# Fitting a minibinder to a ParB-like nuclease domain

The surface covered by this binder combines a patch of strands bearing tyrosine and isoleucine, an arginine-rich helix and loops of mixed charge. It belongs to a ParB-like nuclease domain-containing protein from Gammaproteobacteria. All structures and binding effects described here were computed, not measured.

Target sequence: MRISISKNRSSLESGDGYFVLSRDVFFDHVDIEDFECRKSSMIEPAYHQNWFEAETMFLPPIMYFKDGKIRFINGRHRTALLFDYLTEIPVVFLSADASRFASTMEIERTQMLLDRLLTPLDVHKYFDFPTLPIVDFS

Starting minibinder, 63 residues: SRIREIMRAILELIRNSPGPDSASVFFKLLRELVEAFEESDDEDEELFDSFMHFSDDYQDKYF

The predicted pose of the binder on its target:
């Protein structure tokens, strides 16, 4: 199904960016304990209605780097689902200096990881998501 | 602690203003929570992880 990306989330700050994240990069760098805590409870593949703004604009998972590993602000479930079908997904990563107290070395390491591992996303392009039911879990 | 104070602020926010209208403040507090945890000496990691998963589940329902 043809999906656009939400470009206007009030939760994003200056310096946060939209990227394409490959499945290989994700599983090579993800903090497994942060990612896997609750994902195994899925019975049927389906999108949650609240993963889309205005019914058609996908809300990407929000991630950040810590100690060279990928961790989540949100979106563990949508990430797990999409990587069952896709080799690349749209994501948001927090800027390298998202923490006011991060050391200069951590900021530099995070920026190098963003530059090396991720590709900037053109948020005006459409994505081909697998065709699945959209359900309301509320 | 500062981590627990931010957790309480998030819980109070969703109790007083449930649903998508509080999303901006919710994400701001959640970002502050992550910052506070990253500064700490890793006390309460199990509580932090549990809270972040609770938060992710809450967001699936409302955001």
């Amino acid at each position: 199904m043809r999906i656009s990306i939400s470009k206007n989330r009030s939760s994003l700050e200056s310096g946060d960016g939209y990227f394409v994240l490959s499945r290989d990069v994700f599983f090579d760098h993800v903090d497994i304990e942060d990612f896997e805590c609750r994902k195994s409870s899925m019975i049927e593949p389906a999108y949650h209605q609240n993963w889309f703004e205005a019914e058609t604009m996908f809300l990407p998972p929000i991630m950040y780097f810590k100690d060279g590993k990928i961790r989540f602000i949100n979106g563990r479930h949508r990430t797990a689902l999409l990587f069952d079908y896709l080799t690349e997904i749209p994501v948001v990563f927090l800027s390298a200096d998202a923490s006011r107290f991060a050391s200069t070395m951590e900021i530099e390491r995070t920026q190098m990881l963003l530059d090396r591992l991720l590709t900037p996303l053109d948020v005006h392009k459409y994505f081909d998501f697998p065709t699945l039911p959209i359900v309301d879990f509320s | 602690s500062r981590i627990r104070e931010i957790m309480r602020a998030i819980l109070e926010l969703i109790r007083n203003s449930p649903g998508p209208d509080s999303a901006s403040v919710f994400f701001k507090l959640l970002r502050e929570l992550v910052e506070a945890f990253e500064e700490s000496d890793d006390e309460d990691e199990e509580l932090f992880d549990s809270f972040m998963h609770f938060s992710d589940d809450y967001q699936d329902k409302y955001f």

The binder began with its second helix against target residues including E13, Y64 and K66, and its third along the target's R71 to R78. Each mutant was made from the best design so far, called the reference, and compared with it. Residues belong to the binder unless identified as the target's.

## H53→I/Q59→H

The calculation was indifferent to H53→I/Q59→H, both in helix 3. H53 had hydrogen-bonded to the backbone of target D34 and rested against target R76, whereas isoleucine touched target C37. Position 59 switched its hydrogen bond from target N74 to target R78. These trades may have canceled out, and the starting design remained the reference.

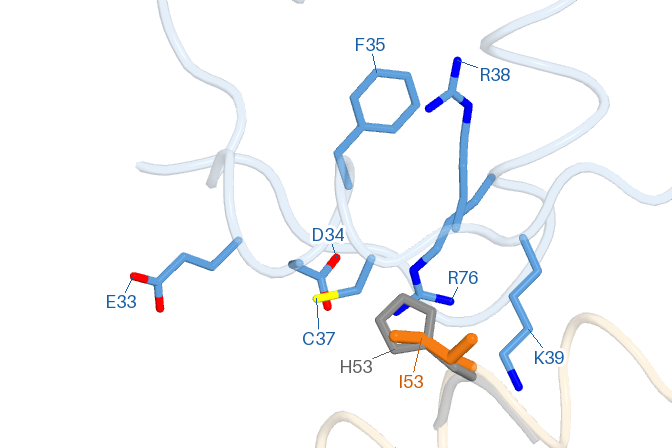
H53→I near target D34, C37 and R76, with the old side chain gray, the new one orange and target residues blue. In every panel, a dashed line is a polar contact in that particular model; a bond that most other predictions lack is treated as absent in the text.

## F27→W/E38→Y/D56→N/F63→H

The mutant F27→W/E38→Y/D56→N/F63→H was disfavored, and it could not be placed reliably on the target. It removed the charges behind two salt bridges, E38 to target K66 and D56 to target R76, but no single change could be blamed.

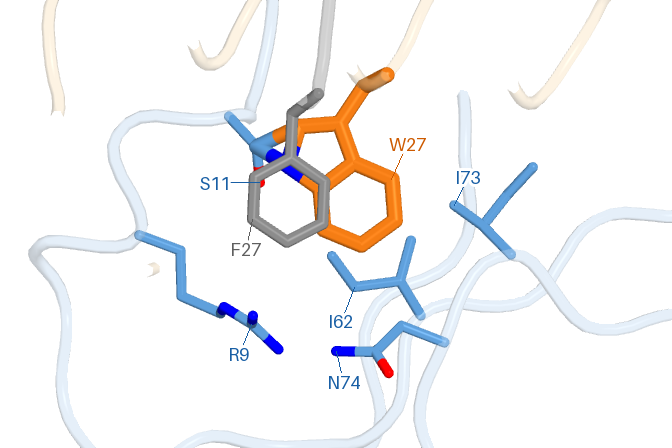
F27→W beside target S11, I62 and I73.

## E38→L

E38→L was strongly favored by the calculation and became the reference. This helix 2 glutamate had formed a salt bridge with target K66. Leucine still lay against that lysine and also reached target Y64. Covering the aromatic ring and the lysine's hydrocarbon stem was probably worth more than the charge pair.

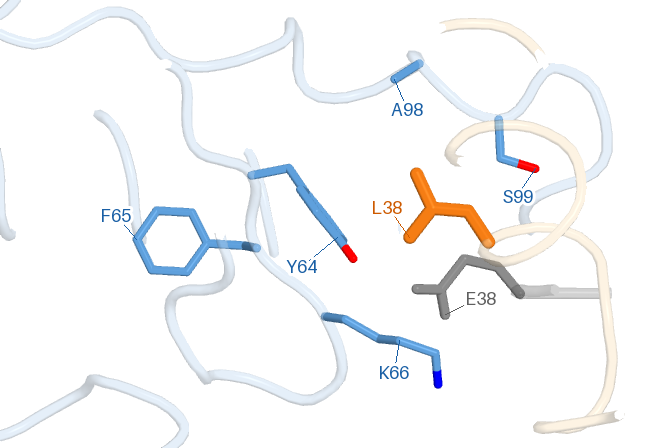
E38→L with target Y64 and K66.

## L38→W

Enlarging the same side chain with L38→W was disfavored. Tryptophan left target Y64 and K66 for target A96, F101 and E106, hydrogen-bonding to the last. Its ring may have been too bulky for the spot leucine filled.

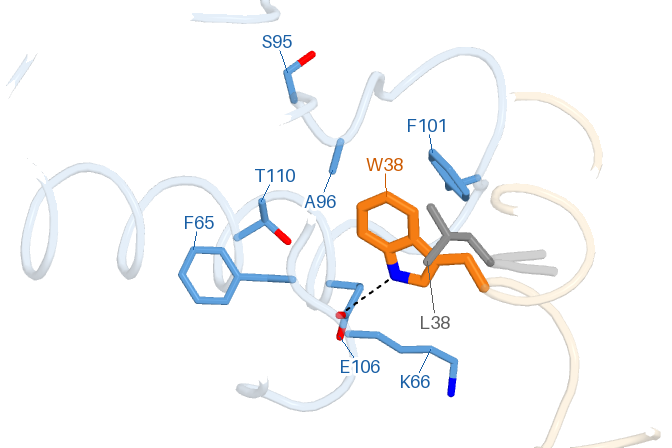
L38→W among target K66, A96, F101 and E106.

## M52→I

The calculation strongly disfavored M52→I in helix 3. Methionine had packed against target I73, while isoleucine only grazed target R76. Both are hydrophobic, but the shorter, branched side chain apparently lacked the reach.

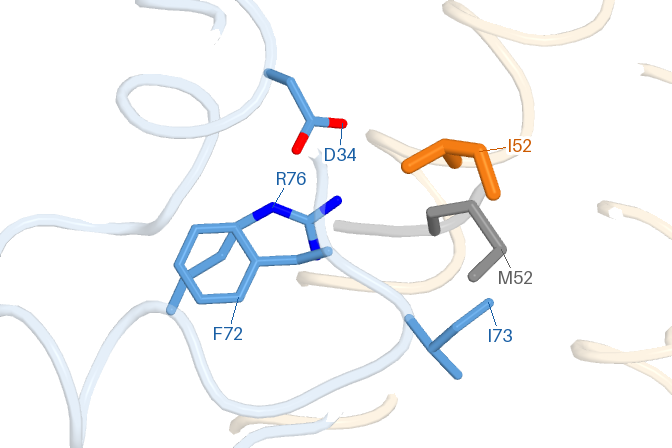
M52→I near target I73 and R76.

## Q59→E/K61→R

Together, Q59→E/K61→R were disfavored. Near the end of helix 3, E59 kept the hydrogen bond to target N74 and added salt bridges to target R9 and R78. Position 61 lost its backbone hydrogen bond to target N50, and D42 lost its pairing with target K66. This mixture did not clearly explain the result.

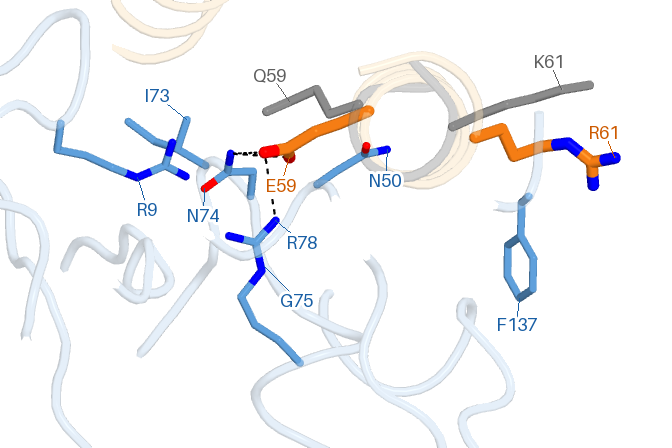
Q59→E/K61→R with target R9, N50, N74 and R78.

## L38→M

L38→M was neither favored nor disfavored, so leucine stayed. Methionine preserved the contact with target Y64, touched target S99 and made a backbone hydrogen bond to target K66. Either medium-sized hydrophobic residue seemed to suit the site.

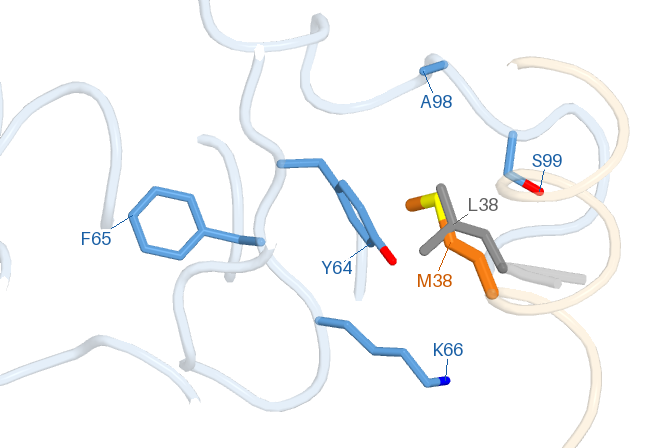
L38→M beside target Y64, K66 and S99.

## D42→K

Reversing a loop charge with D42→K was heavily disfavored. Aspartate had paired with target K66 while sitting near target D67; lysine paired with the latter and pressed against the former. Crowding two positive charges may have hurt, and R31 also lost a hydrogen bond to the backbone of target S11.

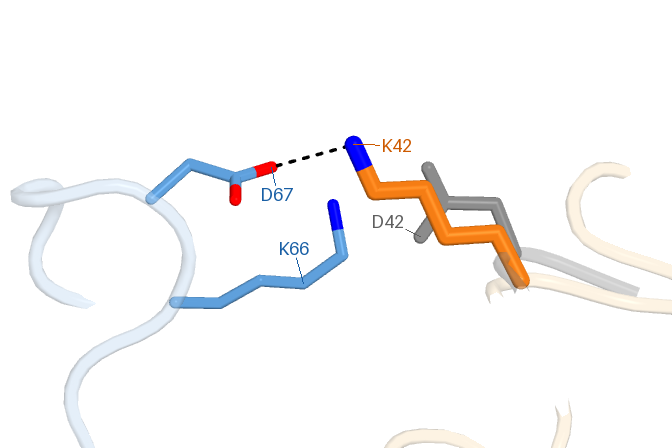
D42→K next to target K66 and D67.

## N16→D/F27→Q/D49→N/F63→L

The calculation favored N16→D/F27→Q/D49→N/F63→L, and all four changes entered the reference. In helix 3, N49 replaced a salt bridge to target R71 with a hydrogen bond and removed a negative charge near target D34. Q27 only brushed target S11, where phenylalanine had packed, and positions 16 and 63 had little or no contact before or after. Relief of repulsion was a plausible cause, though no change was tested alone.

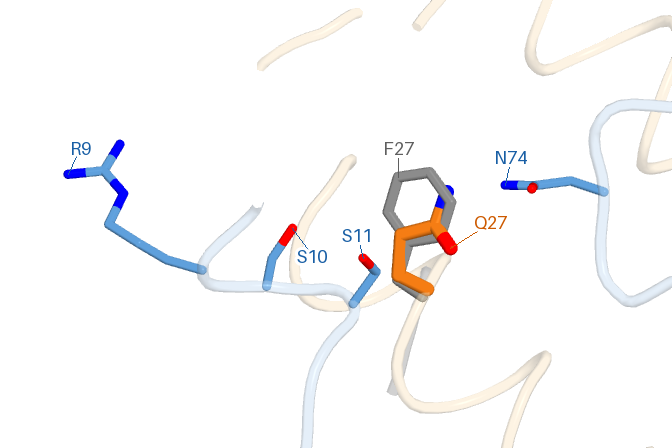
F27→Q near target S11 and N74.

## L38→W/D56→S

L38→W/D56→S was strongly disfavored and yielded no trustworthy bound arrangement. It replaced both the leucine on target Y64 and K66 and the aspartate on target R76, possibly unseating both contacting helices at once.

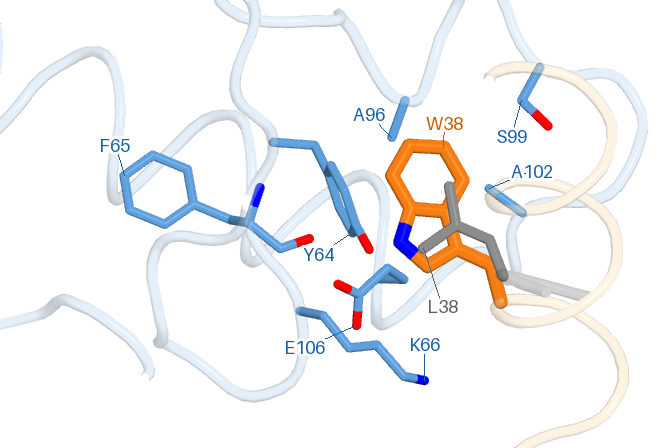
L38→W with target Y64, K66 and E106.

## E39→A/Q59→E

The pair E39→A/Q59→E was favored and carried forward. In helix 2, alanine kept contact with target F101 but gave up target S99. Nearby, E35 gained a salt bridge to target R100, and both E35 and L38 reached target A98. E59 held target N74 as glutamine had. Helix 2 may have settled more snugly, although neither change was isolated.

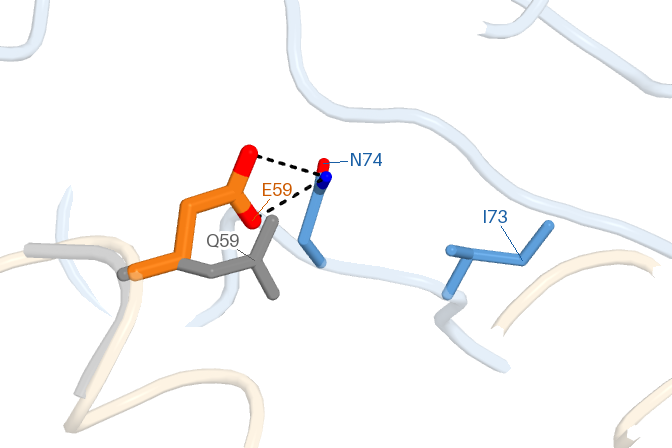
Q59→E beside target I73 and N74.

## F37→D

F37→D made little difference to the calculation and was not kept. The helix 2 phenylalanine had leaned on target K66 and R71. Aspartate instead formed a salt bridge with that lysine, perhaps compensating for the lost packing.

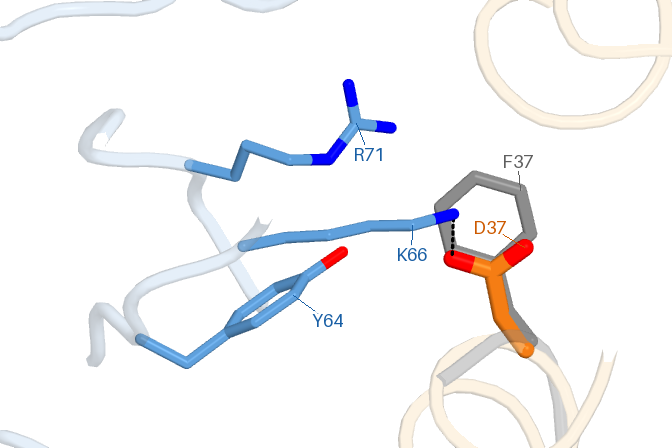
F37→D among target Y64, K66 and R71.

## R31→H/L38→D/H53→Q/D56→G

The combination R31→H/L38→D/H53→Q/D56→G was disfavored by a wide margin, and its position on the target was uncertain. It removed the arginine paired with target E13 and D16, the leucine on target Y64, the histidine bonded to target E36 and the aspartate paired with target R76. Any of these losses could have contributed.

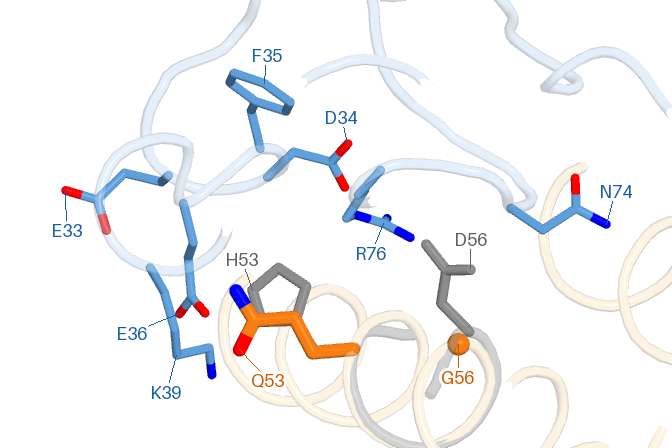
H53→Q/D56→G, laid onto the earlier design's pose, near target D34, E36, N74 and R76.

## S24→N

With S24→N, the calculation showed no preference, and serine stayed. Asparagine turned a glancing contact between helix 2 and target S10 into packing and a hydrogen bond. Such a bond may gain little when it merely replaces one to water.

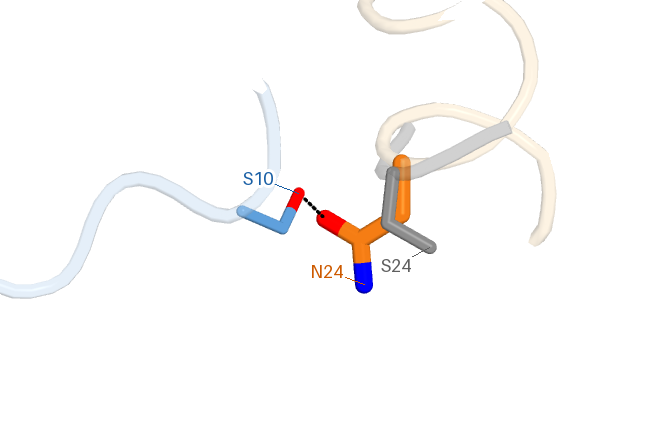
S24→N next to target S10.

## K28→A/E35→D/F48→Y/D60→T

K28→A/E35→D/F48→Y/D60→T was strongly disfavored. In helix 3, D60 had hydrogen-bonded to target H48, W51 and H77 and paired with target R78; threonine offered only packing. The shorter D35 lost the salt bridge to target R100, Y48 gained a hydrogen bond to target Y64, and position 28 had scarcely been in contact. The lost polar links were likely contributors, but could not be separated.

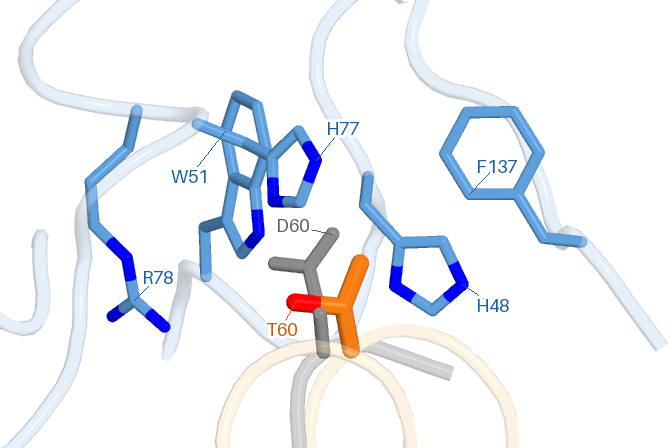
D60→T among target H48, W51, H77 and R78.

## D56→S

On its own, D56→S was heavily disfavored by the calculation. The helix 3 aspartate had hydrogen-bonded to the backbone of target G75 and R76 and formed a salt bridge with that arginine. Serine merely touched the arginine. Backbone NH groups at the start of a helix often welcome a carboxylate, and serine was probably a poor substitute in both length and charge.

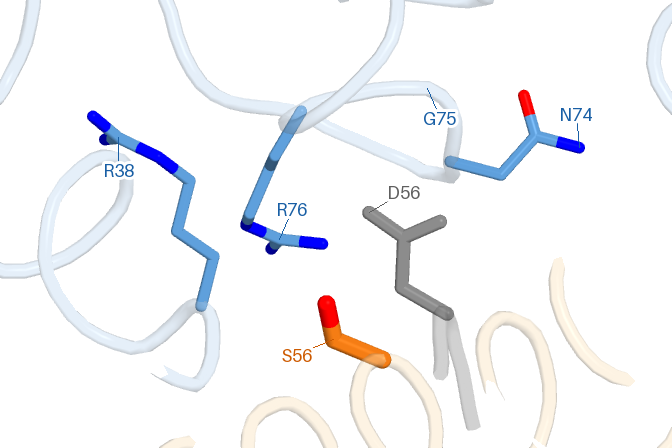
D56→S with target N74, G75 and R76.

## E59→L

E59→L came out level with the reference, which kept its glutamate. Leucine lost the hydrogen bond to target N74 but still lay against it, suggesting that this bond was dispensable.

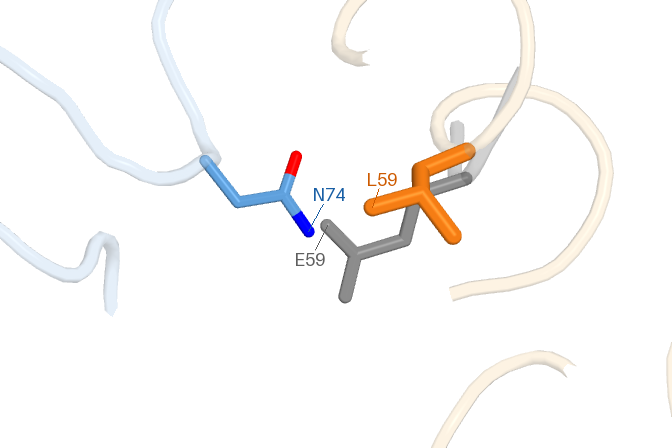
E59→L beside target N74.

## A39→D/D60→R

The calculation strongly disfavored A39→D/D60→R. D39 added a hydrogen bond to the backbone of target R100, while E35 lost its salt bridge there. R60 gave up the aspartate's whole polar network and rested only on target H77. A positive charge near target R78 was a likely liability, though the effect of D39 remained unresolved.

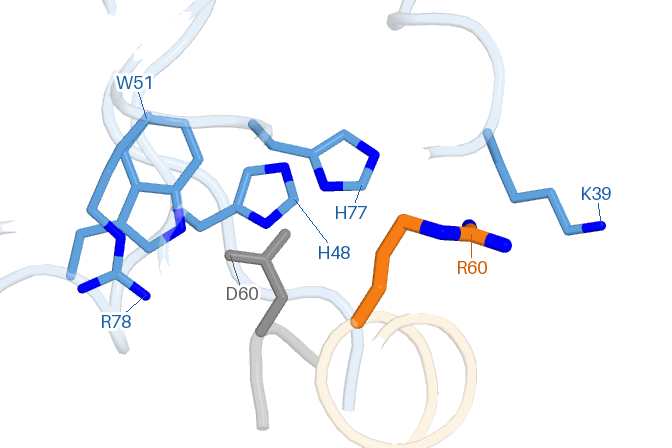
D60→R near target H48, W51, H77 and R78.

## K61→R

K61→R alone was neither favored nor disfavored, leaving the reference unchanged. Both side chains only skimmed target N50, F137 and S138, so exchanging one positive residue for another presumably altered little.

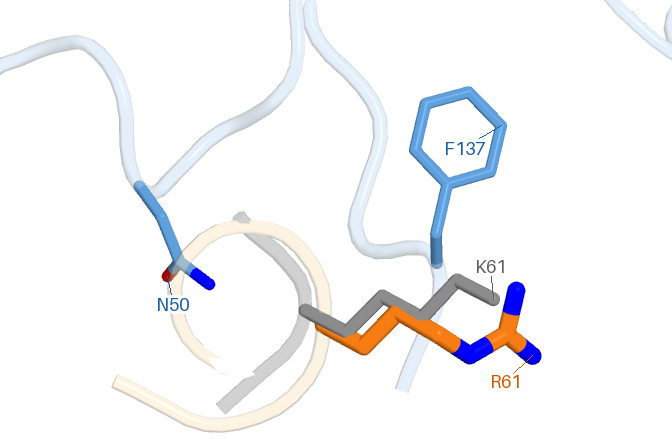
K61→R with target N50 and F137.

## The resulting design

The best design carried N16→D/F27→Q/E38→L/E39→A/D49→N/Q59→E/F63→L. It was strongly favored over the start, and its interface was predicted with confidence.

Final sequence: SRIREIMRAILELIRDSPGPDSASVFQKLLRELVEAFLASDDEDEELFNSFMHFSDDYEDKYL

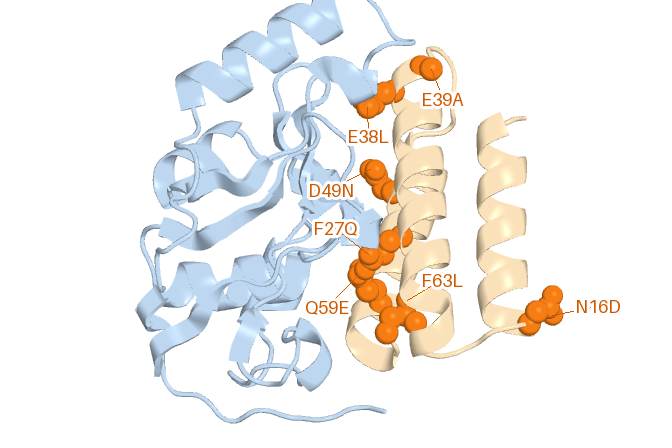
The whole final complex, with the target pale blue, the binder pale orange and side chains that differ from the start as orange spheres.

## What this target wants from a binder

The predictions favored a medium-sized hydrophobic residue at position 38, leucine or methionine, against target Y64, and methionine at 52 reaching target I73. They also favored aspartate at 56, meeting the backbone and charge of target R76. Aspartate at 60, by target H77 and R78, looked important too, although it was only changed alongside other residues. The same caution applied to R31 facing target E13 and D16, neutral N49 by target R71, and small A39 on target F101.

Positions 24, 37, 59 and 61 tolerated the single changes tried, and an extra hydrogen bond or salt bridge was no guarantee of better predicted binding. The predictions argued against glutamate or tryptophan at 38, isoleucine at 52, lysine at 42, and mutants that gave up the aspartate at 56 or 60.